Substitutions in a minibinder against a bacterial transcriptional repressor

The target is a bacterial transcriptional repressor, or possibly one domain of it: MLQSTAVSDGTSGDVIGVLRARGLRMTPQRRAIVAEIMRTRGHISPTALARKVQGEMPGVNASTVYRTLSLLEEVGVLSHAHLEGGAEYHRAEEAGHVHLTCSNCGAEDDLSLEEAEALSNLIERHREFLPDLTHFAISGLCAECRRLAG

The starting binder is: QMSYLQALYQAALLINRIKKAKSKKEIEKLKKEMEELIKEFKKVRVTKKQKKVFLKSVAEFKKILKEKQ

Predicted complex (target, then binder):
């Protein structure tokens, strides 16, 4: 109906707030670029993003879009992967929260964020597929159950 | 629970406040606030890049703090 499913103003606004607090001018162009980035789930192609932003704001220079992506990567909002087709981005939190569940005893653990990012990047690099690991669980045997089985 | 963006934002605010702080009392208050932020940040799930960025902010704060002492 009238339900807005747009990215929360808090999410885009939080990023804009961080950048302003770090001394960056948040021009209308940069704010629009950040908003578009934060509305994008998954893979962000720099060239596709630039075309989309320019469609909404024809006066925006593509170099401004590329610099904004680089800036967001530098401050840890975006993660950057080198894919065969060039550099691509995704939001850092989309590396996910990968749970480990023991199929024998039900023990639970998590991959570290670094481990989850490495897994995601491996899939992206080899399959050109950006996995959604935000609600992902891996079943296996915990150290204790492996020891007992051995 | 504090997010990475919240921690980074708070660090940026503390840097701006320590730059403007004039009294020894305010400077000491800001020092304690940064110490508390660091403790809370240790609980935050972050990437290696995010940890590096946050620690650079802490280093900038400490540099300014030293200059005012």
């Amino acid at each position: 109906m009238l339900q807005s499913t747009a990215v929360s103003d808090g999410t885009s606004g939080d990023v804009i707030g961080v950048l302003r607090a770090r001394g960056l001018r948040m021009t209308p162009q940069r704010r629009a670029i950040v908003a578009e980035i934060m509305r994008t789930r998954g893979h962000i192609s720099p060239t596709a993003l630039a075309r989309k932003v320019q469609g909404e704001m024809p006066g925006v220079n593509a170099s401004t879009v590329y610099r904004t992506l680089s800036l967001l990567e530098e401050v840890g909002v975006l993660s950057h992967a080198h894919l065969e087709g060039g550099a691509e981005y995704h939001r850092a939190e989309e590396a996910g929260h990968v749970h480990l569940t023991c199929s024998n005893c039900g023990a639970e653990d998590d991959l570290s964020l670094e481990e989850a990012e490495a897994l995601s990047n491996l899939i992206e690099r080899h399959r050109e597929f950006l996995p959604d690991l935000t609600h992902f669980a891996i079943s296996g045997l915990c150290a204790e159950c492996r020891r007992l089985a051995g | 629970q504090m997010s990475y963006l919240q921690a980074l934002y708070q660090a940026a605010l503390l840097i701006n406040r320590i730059k403007k702080a004039k009294s020894k009392k305010e400077i000491e208050k800001l020092k304690k606030e940064m110490e508390e932020l660091i403790k809370e940040f240790k609980k935050v799930r972050v990437t290696k890049k995010q940890k590096k960025v946050f620690l650079k902010s802490v280093a900038e704060f400490k540099k300014i703090l030293k200059e005012k002492q």

All structures and outcomes here are computed, and none has been confirmed by experiment.

The first step is K49→Q, and with it the target is predicted to be held more weakly. The binder's K49, in helix 3, forms a salt bridge with target E73 and lies against E74. With glutamine there is no reliable pose, perhaps because this parent depends on that charge pairing.

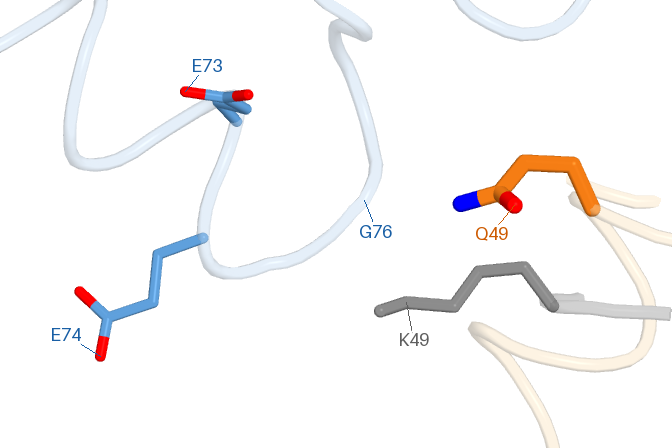
K49→Q beside target E73, E74 and G76, with the old side chain gray, the new one orange and the target's residues blue. Dashes in these pictures mark polar contacts in a single prediction; the description keeps to bonds found in a majority of the models.

N16→W, summed up briefly, is much worse in the prediction. N16, in binder helix 1, hydrogen-bonds to the backbone of target A21. A bulky indole probably cannot reproduce that bond, and the variant finds no convincing placement.

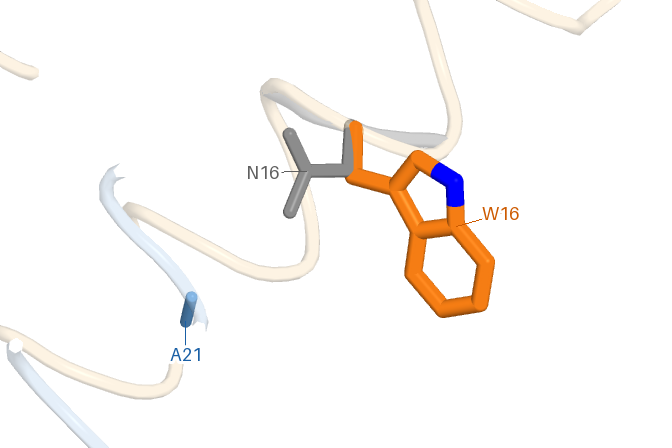
N16→W near target A21, overlaid on the parent's pose.

Versus the parent, R45→L/K48→F/Q50→Y is predicted to be a far weaker binder. The binder's loop residue R45 hydrogen-bonds to the backbone of target G96, Q50 in helix 3 does likewise with G76, and K48 only grazes target E114. The docking becomes uncertain, and no single substitution can be blamed.

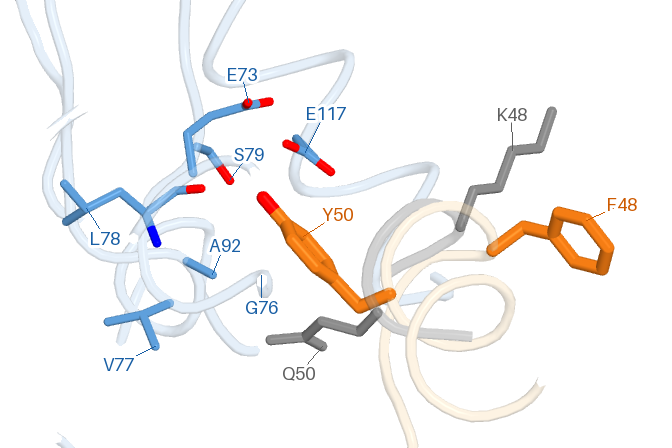
Q50→Y and K48→F near target E73, G76 to S79, A92 and E117, overlaid on the parent's pose.

Should L5→N/K48→Y/Q50→S be adopted, the expected hold is much looser. Binder L5, in helix 1, rests on target V15, a nonpolar contact ill suited to asparagine, and serine may be too short for Q50's bond to target G76. Either could explain why no dependable pose emerges.

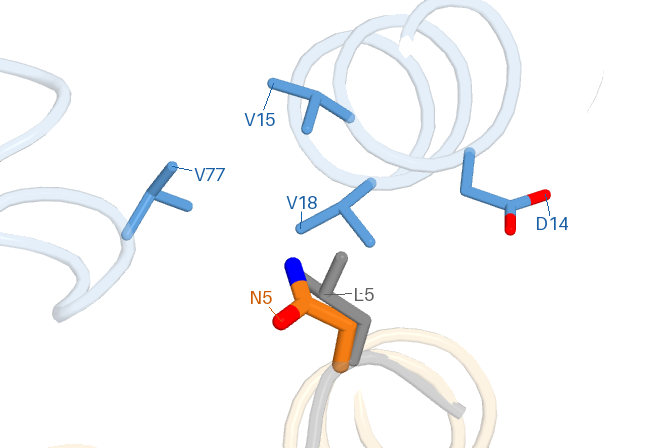
L5→N near target D14, V15, V18 and V77, overlaid on the parent's pose.

My verdict on Y4→I, as modelled, is far worse. Binder Y4, early in helix 1, hydrogen-bonds to the backbone of target V75 and covers G76. Isoleucine has neither ring nor hydroxyl, and the loss of a credible pose suggests that the tyrosine is an anchor.

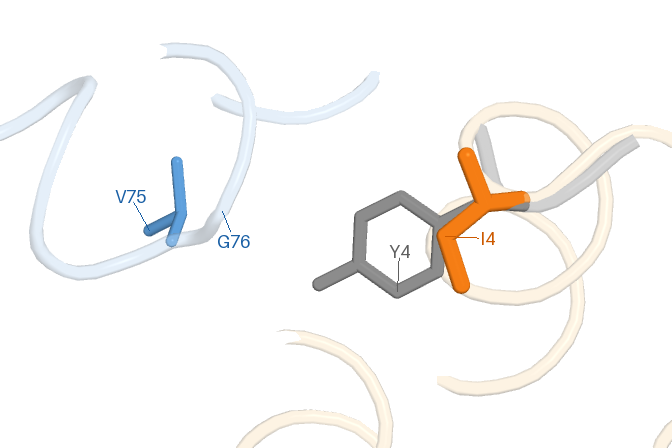
Y4→I near target V75 and G76, overlaid on the parent's pose.

Against the parent, L5→M/R45→K/Q50→S probably binds far more weakly. The first two substitutions are chemically mild, but together the three alter contacts with target V15, G96 and G76, and the binder cannot be placed with confidence. Q50 has changed in several such variants, though never alone.

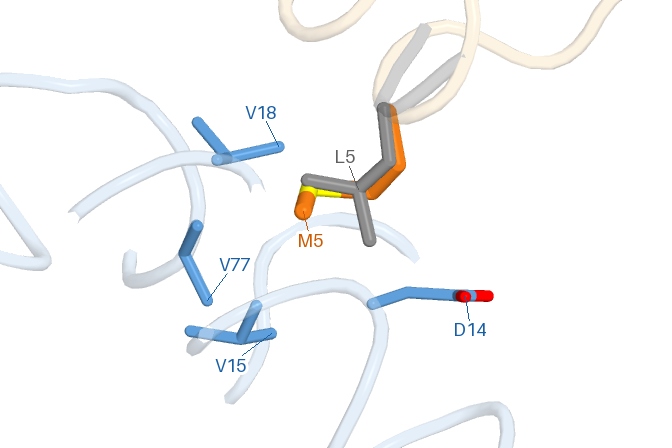
L5→M near target D14, V15, V18 and V77, overlaid on the parent's pose.

With Y9→Q/R45→Q/K49→E, the predicted grip is much weaker. Binder Y9, in helix 1, lies across target G17, V18 and A21, while position 49 faces target E73 and E74, which should repel a glutamate. No trustworthy pose remains to separate these effects from the loss of R45.

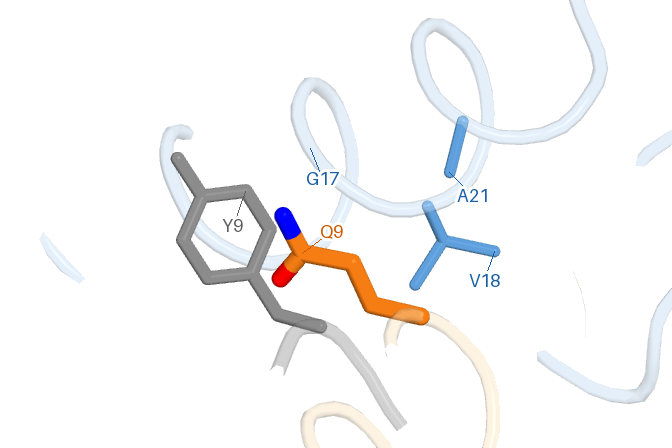
Y9→Q with target G17, V18 and A21.

In a word, A12→Y/I38→V/K51→R is predicted to be better. Binder A12 reaches only target A21, whereas tyrosine spreads over V18, A21 and R22. Positions 38, in helix 2, and 51, in helix 3, make no lasting target contact before or after. The ring is the likeliest cause, though it is not isolated, and all three pass into the new parent.

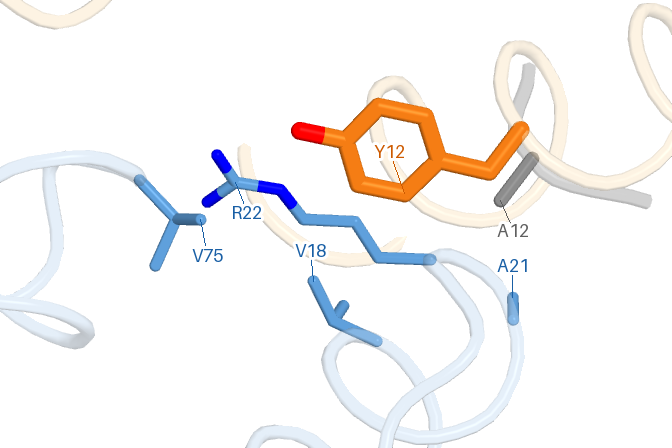
A12→Y with target V18, A21, R22 and V75.

Versus that parent, Y9→E is probably a far stronger binder. Glutamate keeps the contacts with target G17 and V18, and binder L13 takes over at A21. Meanwhile binder R45 lets go of target H97 and L111, and T47 loses its packing on L113. The contacts do not explain so large a gain, although a slimmer neighbor for Y12 may let helix 1 settle. E9 is carried forward.

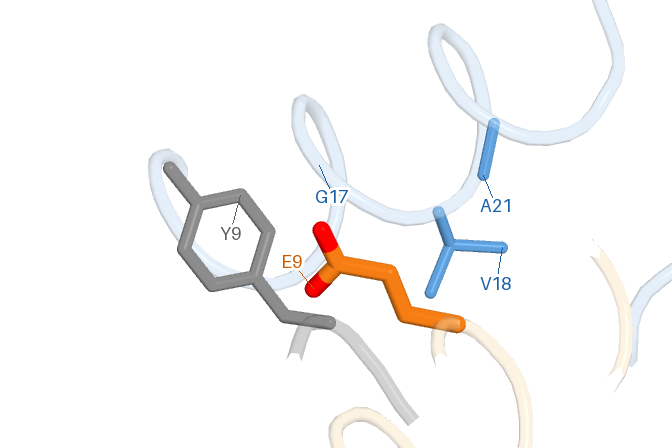
Y9→E with target G17, V18 and A21.

Should S3→G/E9→A/Y12→V be adopted, the target is expected to be held far less tightly. Binder A9 keeps only target V18, V12 keeps only A21, and L8 comes away from target V75. G3 brushes the target, and binder Y4 and L5 gain backbone bonds to target D9, but these apparently cannot make up for the lost coverage.

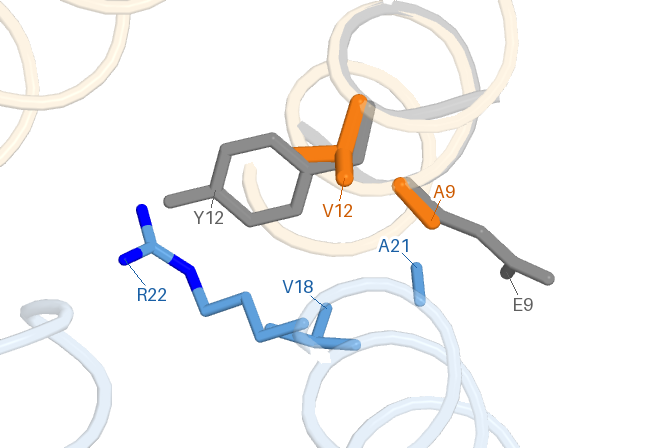
Y12→V and E9→A with target V18, A21 and R22, the old binder overlaid on the new pose.

K48→E is best summed up as neutral in the prediction. The binder's lysine merely skims target E117, N121 and L130, and glutamate makes no persistent contact, so there seems little to lose. The parent keeps K48.

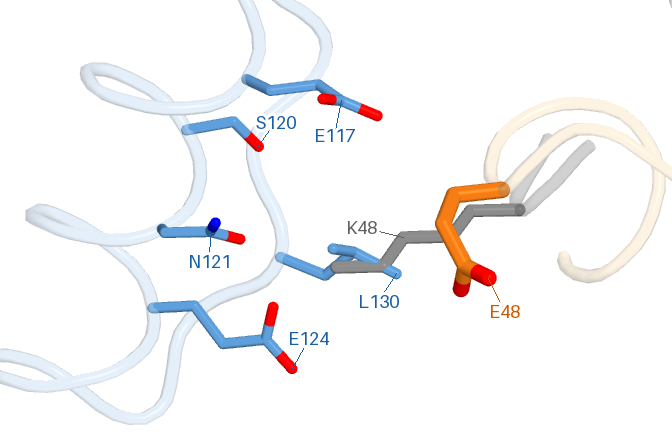
K48→E near target E117, S120, N121, E124 and L130.

Compared with the parent, E9→D/K48→R/R51→S is predicted to bind much more weakly. Binder D9, a methylene shorter, only brushes target G17, V18 and A21, neither R48 nor S51 engages the target steadily, and the pose shifts. Position 9 may need reach more than charge, though the other substitutions could contribute.

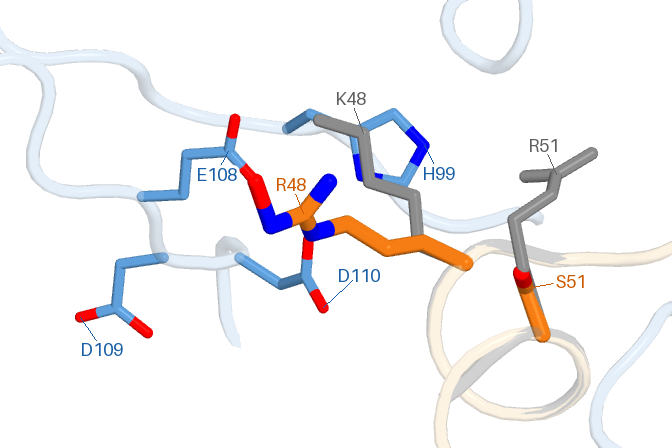
K48→R and R51→S near target H99, E108, D109 and D110, the old binder overlaid on the new pose.

With T47→V/K49→Q, the modelled hold tightens. In the binder's loop, T47 hardly meets target A92 and L113, while the nonpolar valine settles against A92 and E93. Q49 retains K49's hydrogen bond to the backbone of target E73 and adds one to L78. Glutamine alone was unfavorable in the first step, but this parent's K49 no longer has the salt bridge, which may explain the difference. Both substitutions are kept, with the credit undivided.

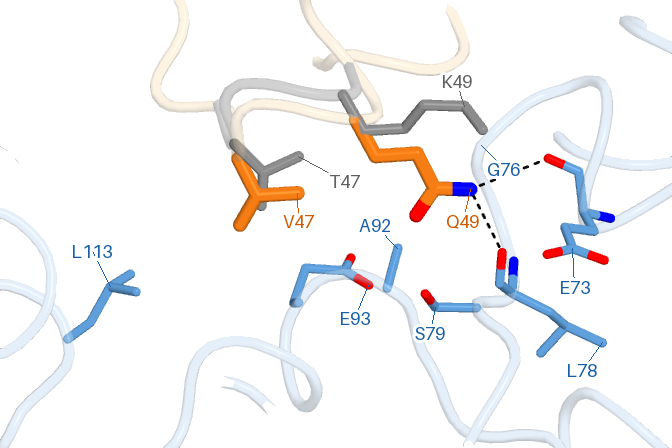
K49→Q and T47→V with target E73, G76, L78, S79, A92, E93 and L113.

One word for V53→H, as computed, is worse. Binder V53, in helix 3, sits on target V75. Histidine keeps that contact, reaches G76 and hydrogen-bonds to the backbone of E74, but binder Q49 loses its bond to target E73 and Q50 its packing on G76. The ring seems to gain contacts at its neighbors' expense.

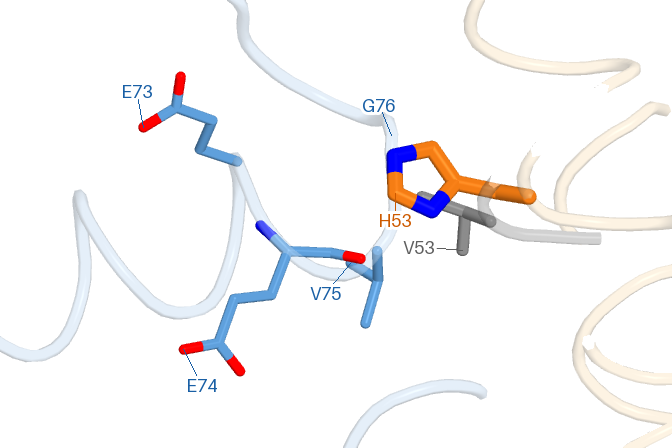
V53→H with target E73, E74, V75 and G76.

Versus the parent, R45→Y is probably an equally good binder. By now binder R45 only grazes target L113, and tyrosine does the same, suggesting that this loop position contributes little. R45 stays.

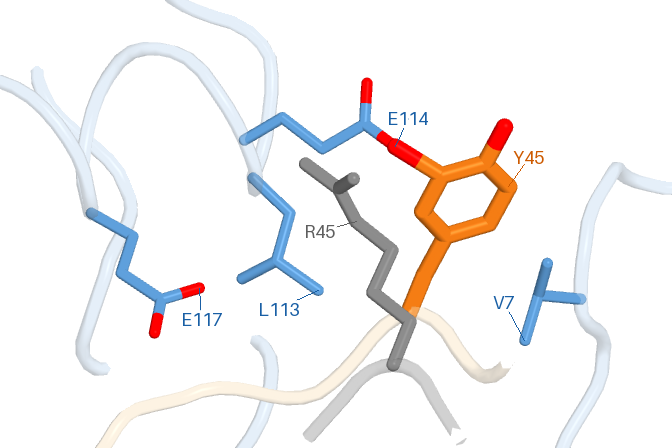
R45→Y near target V7, L113, E114 and E117.

Should V53→I be adopted, the target is predicted to be held about as tightly. Isoleucine meets target V75 just as the binder's valine does, and its extra carbon finds no new partner. V53 stays.

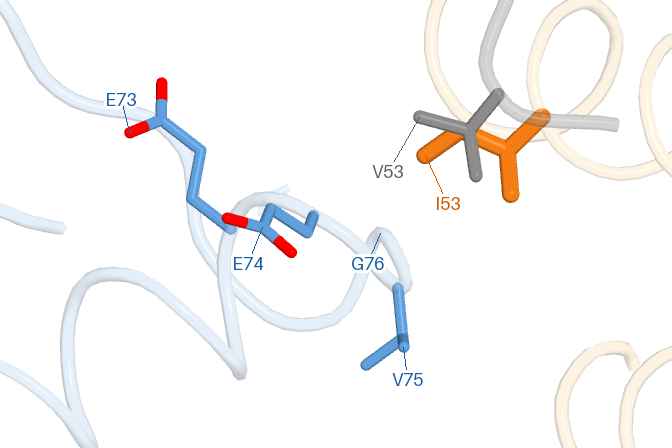
V53→I with target E73, E74, V75 and G76.

I would call Y12→N/N16→E worse, going by the prediction. Binder N12 still meets target A21 and R22 but loses V18. E16, whose carboxylate cannot donate a hydrogen bond, loses the link to the backbone of target A21. Both losses plausibly count, and the parent stands.

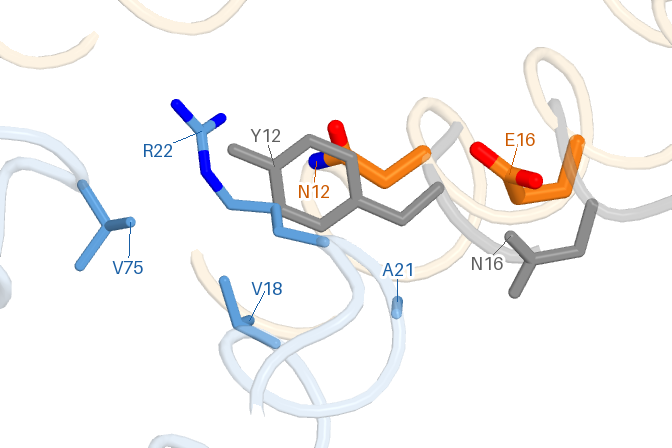
Y12→N and N16→E with target V18, A21, R22 and V75.

The best design overall carries Y9→E/A12→Y/I38→V/T47→V/K49→Q/K51→R, and is predicted to bind far better than the start, with a confidently modelled interface: QMSYLQALEQAYLLINRIKKAKSKKEIEKLKKEMEELVKEFKKVRVVKQQRKVFLKSVAEFKKILKEKQ

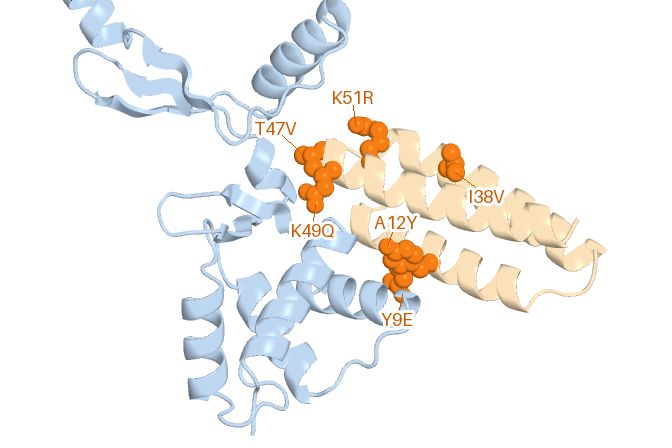
The final complex, with the target pale blue, the binder pale orange and the side chains that differ from the start as orange spheres.

The predictions favor a binder whose helix 1 covers the target helix from D14 to R22. That means nonpolar side chains at binder positions 5, 8 and 13, a broad ring at 12, and glutamate rather than tyrosine at 9. Shorter residues at 9 and 12 fare poorly, though those comparisons all involve other substitutions. The binder's Y4 and N16, which bond to the backbone of target V75 and A21, are worth preserving.

Along target E73 to L78, the predictions favor binder glutamines at 49 and 50 to engage the backbone, with Q49 supported only in the later setting alongside V47, which rests on target A92 and E93. Binder position 53 suits valine or isoleucine against target V75. Position 45 appears tolerant in the final design. Binder K48 ends up paired with target S120 and E124, but its value is uncertain, since reversing its charge in an earlier parent changed little. What to avoid is tryptophan at binder position 16, isoleucine at 4, and a ring such as histidine at 53, where a new hydrogen bond comes at the cost of existing contacts.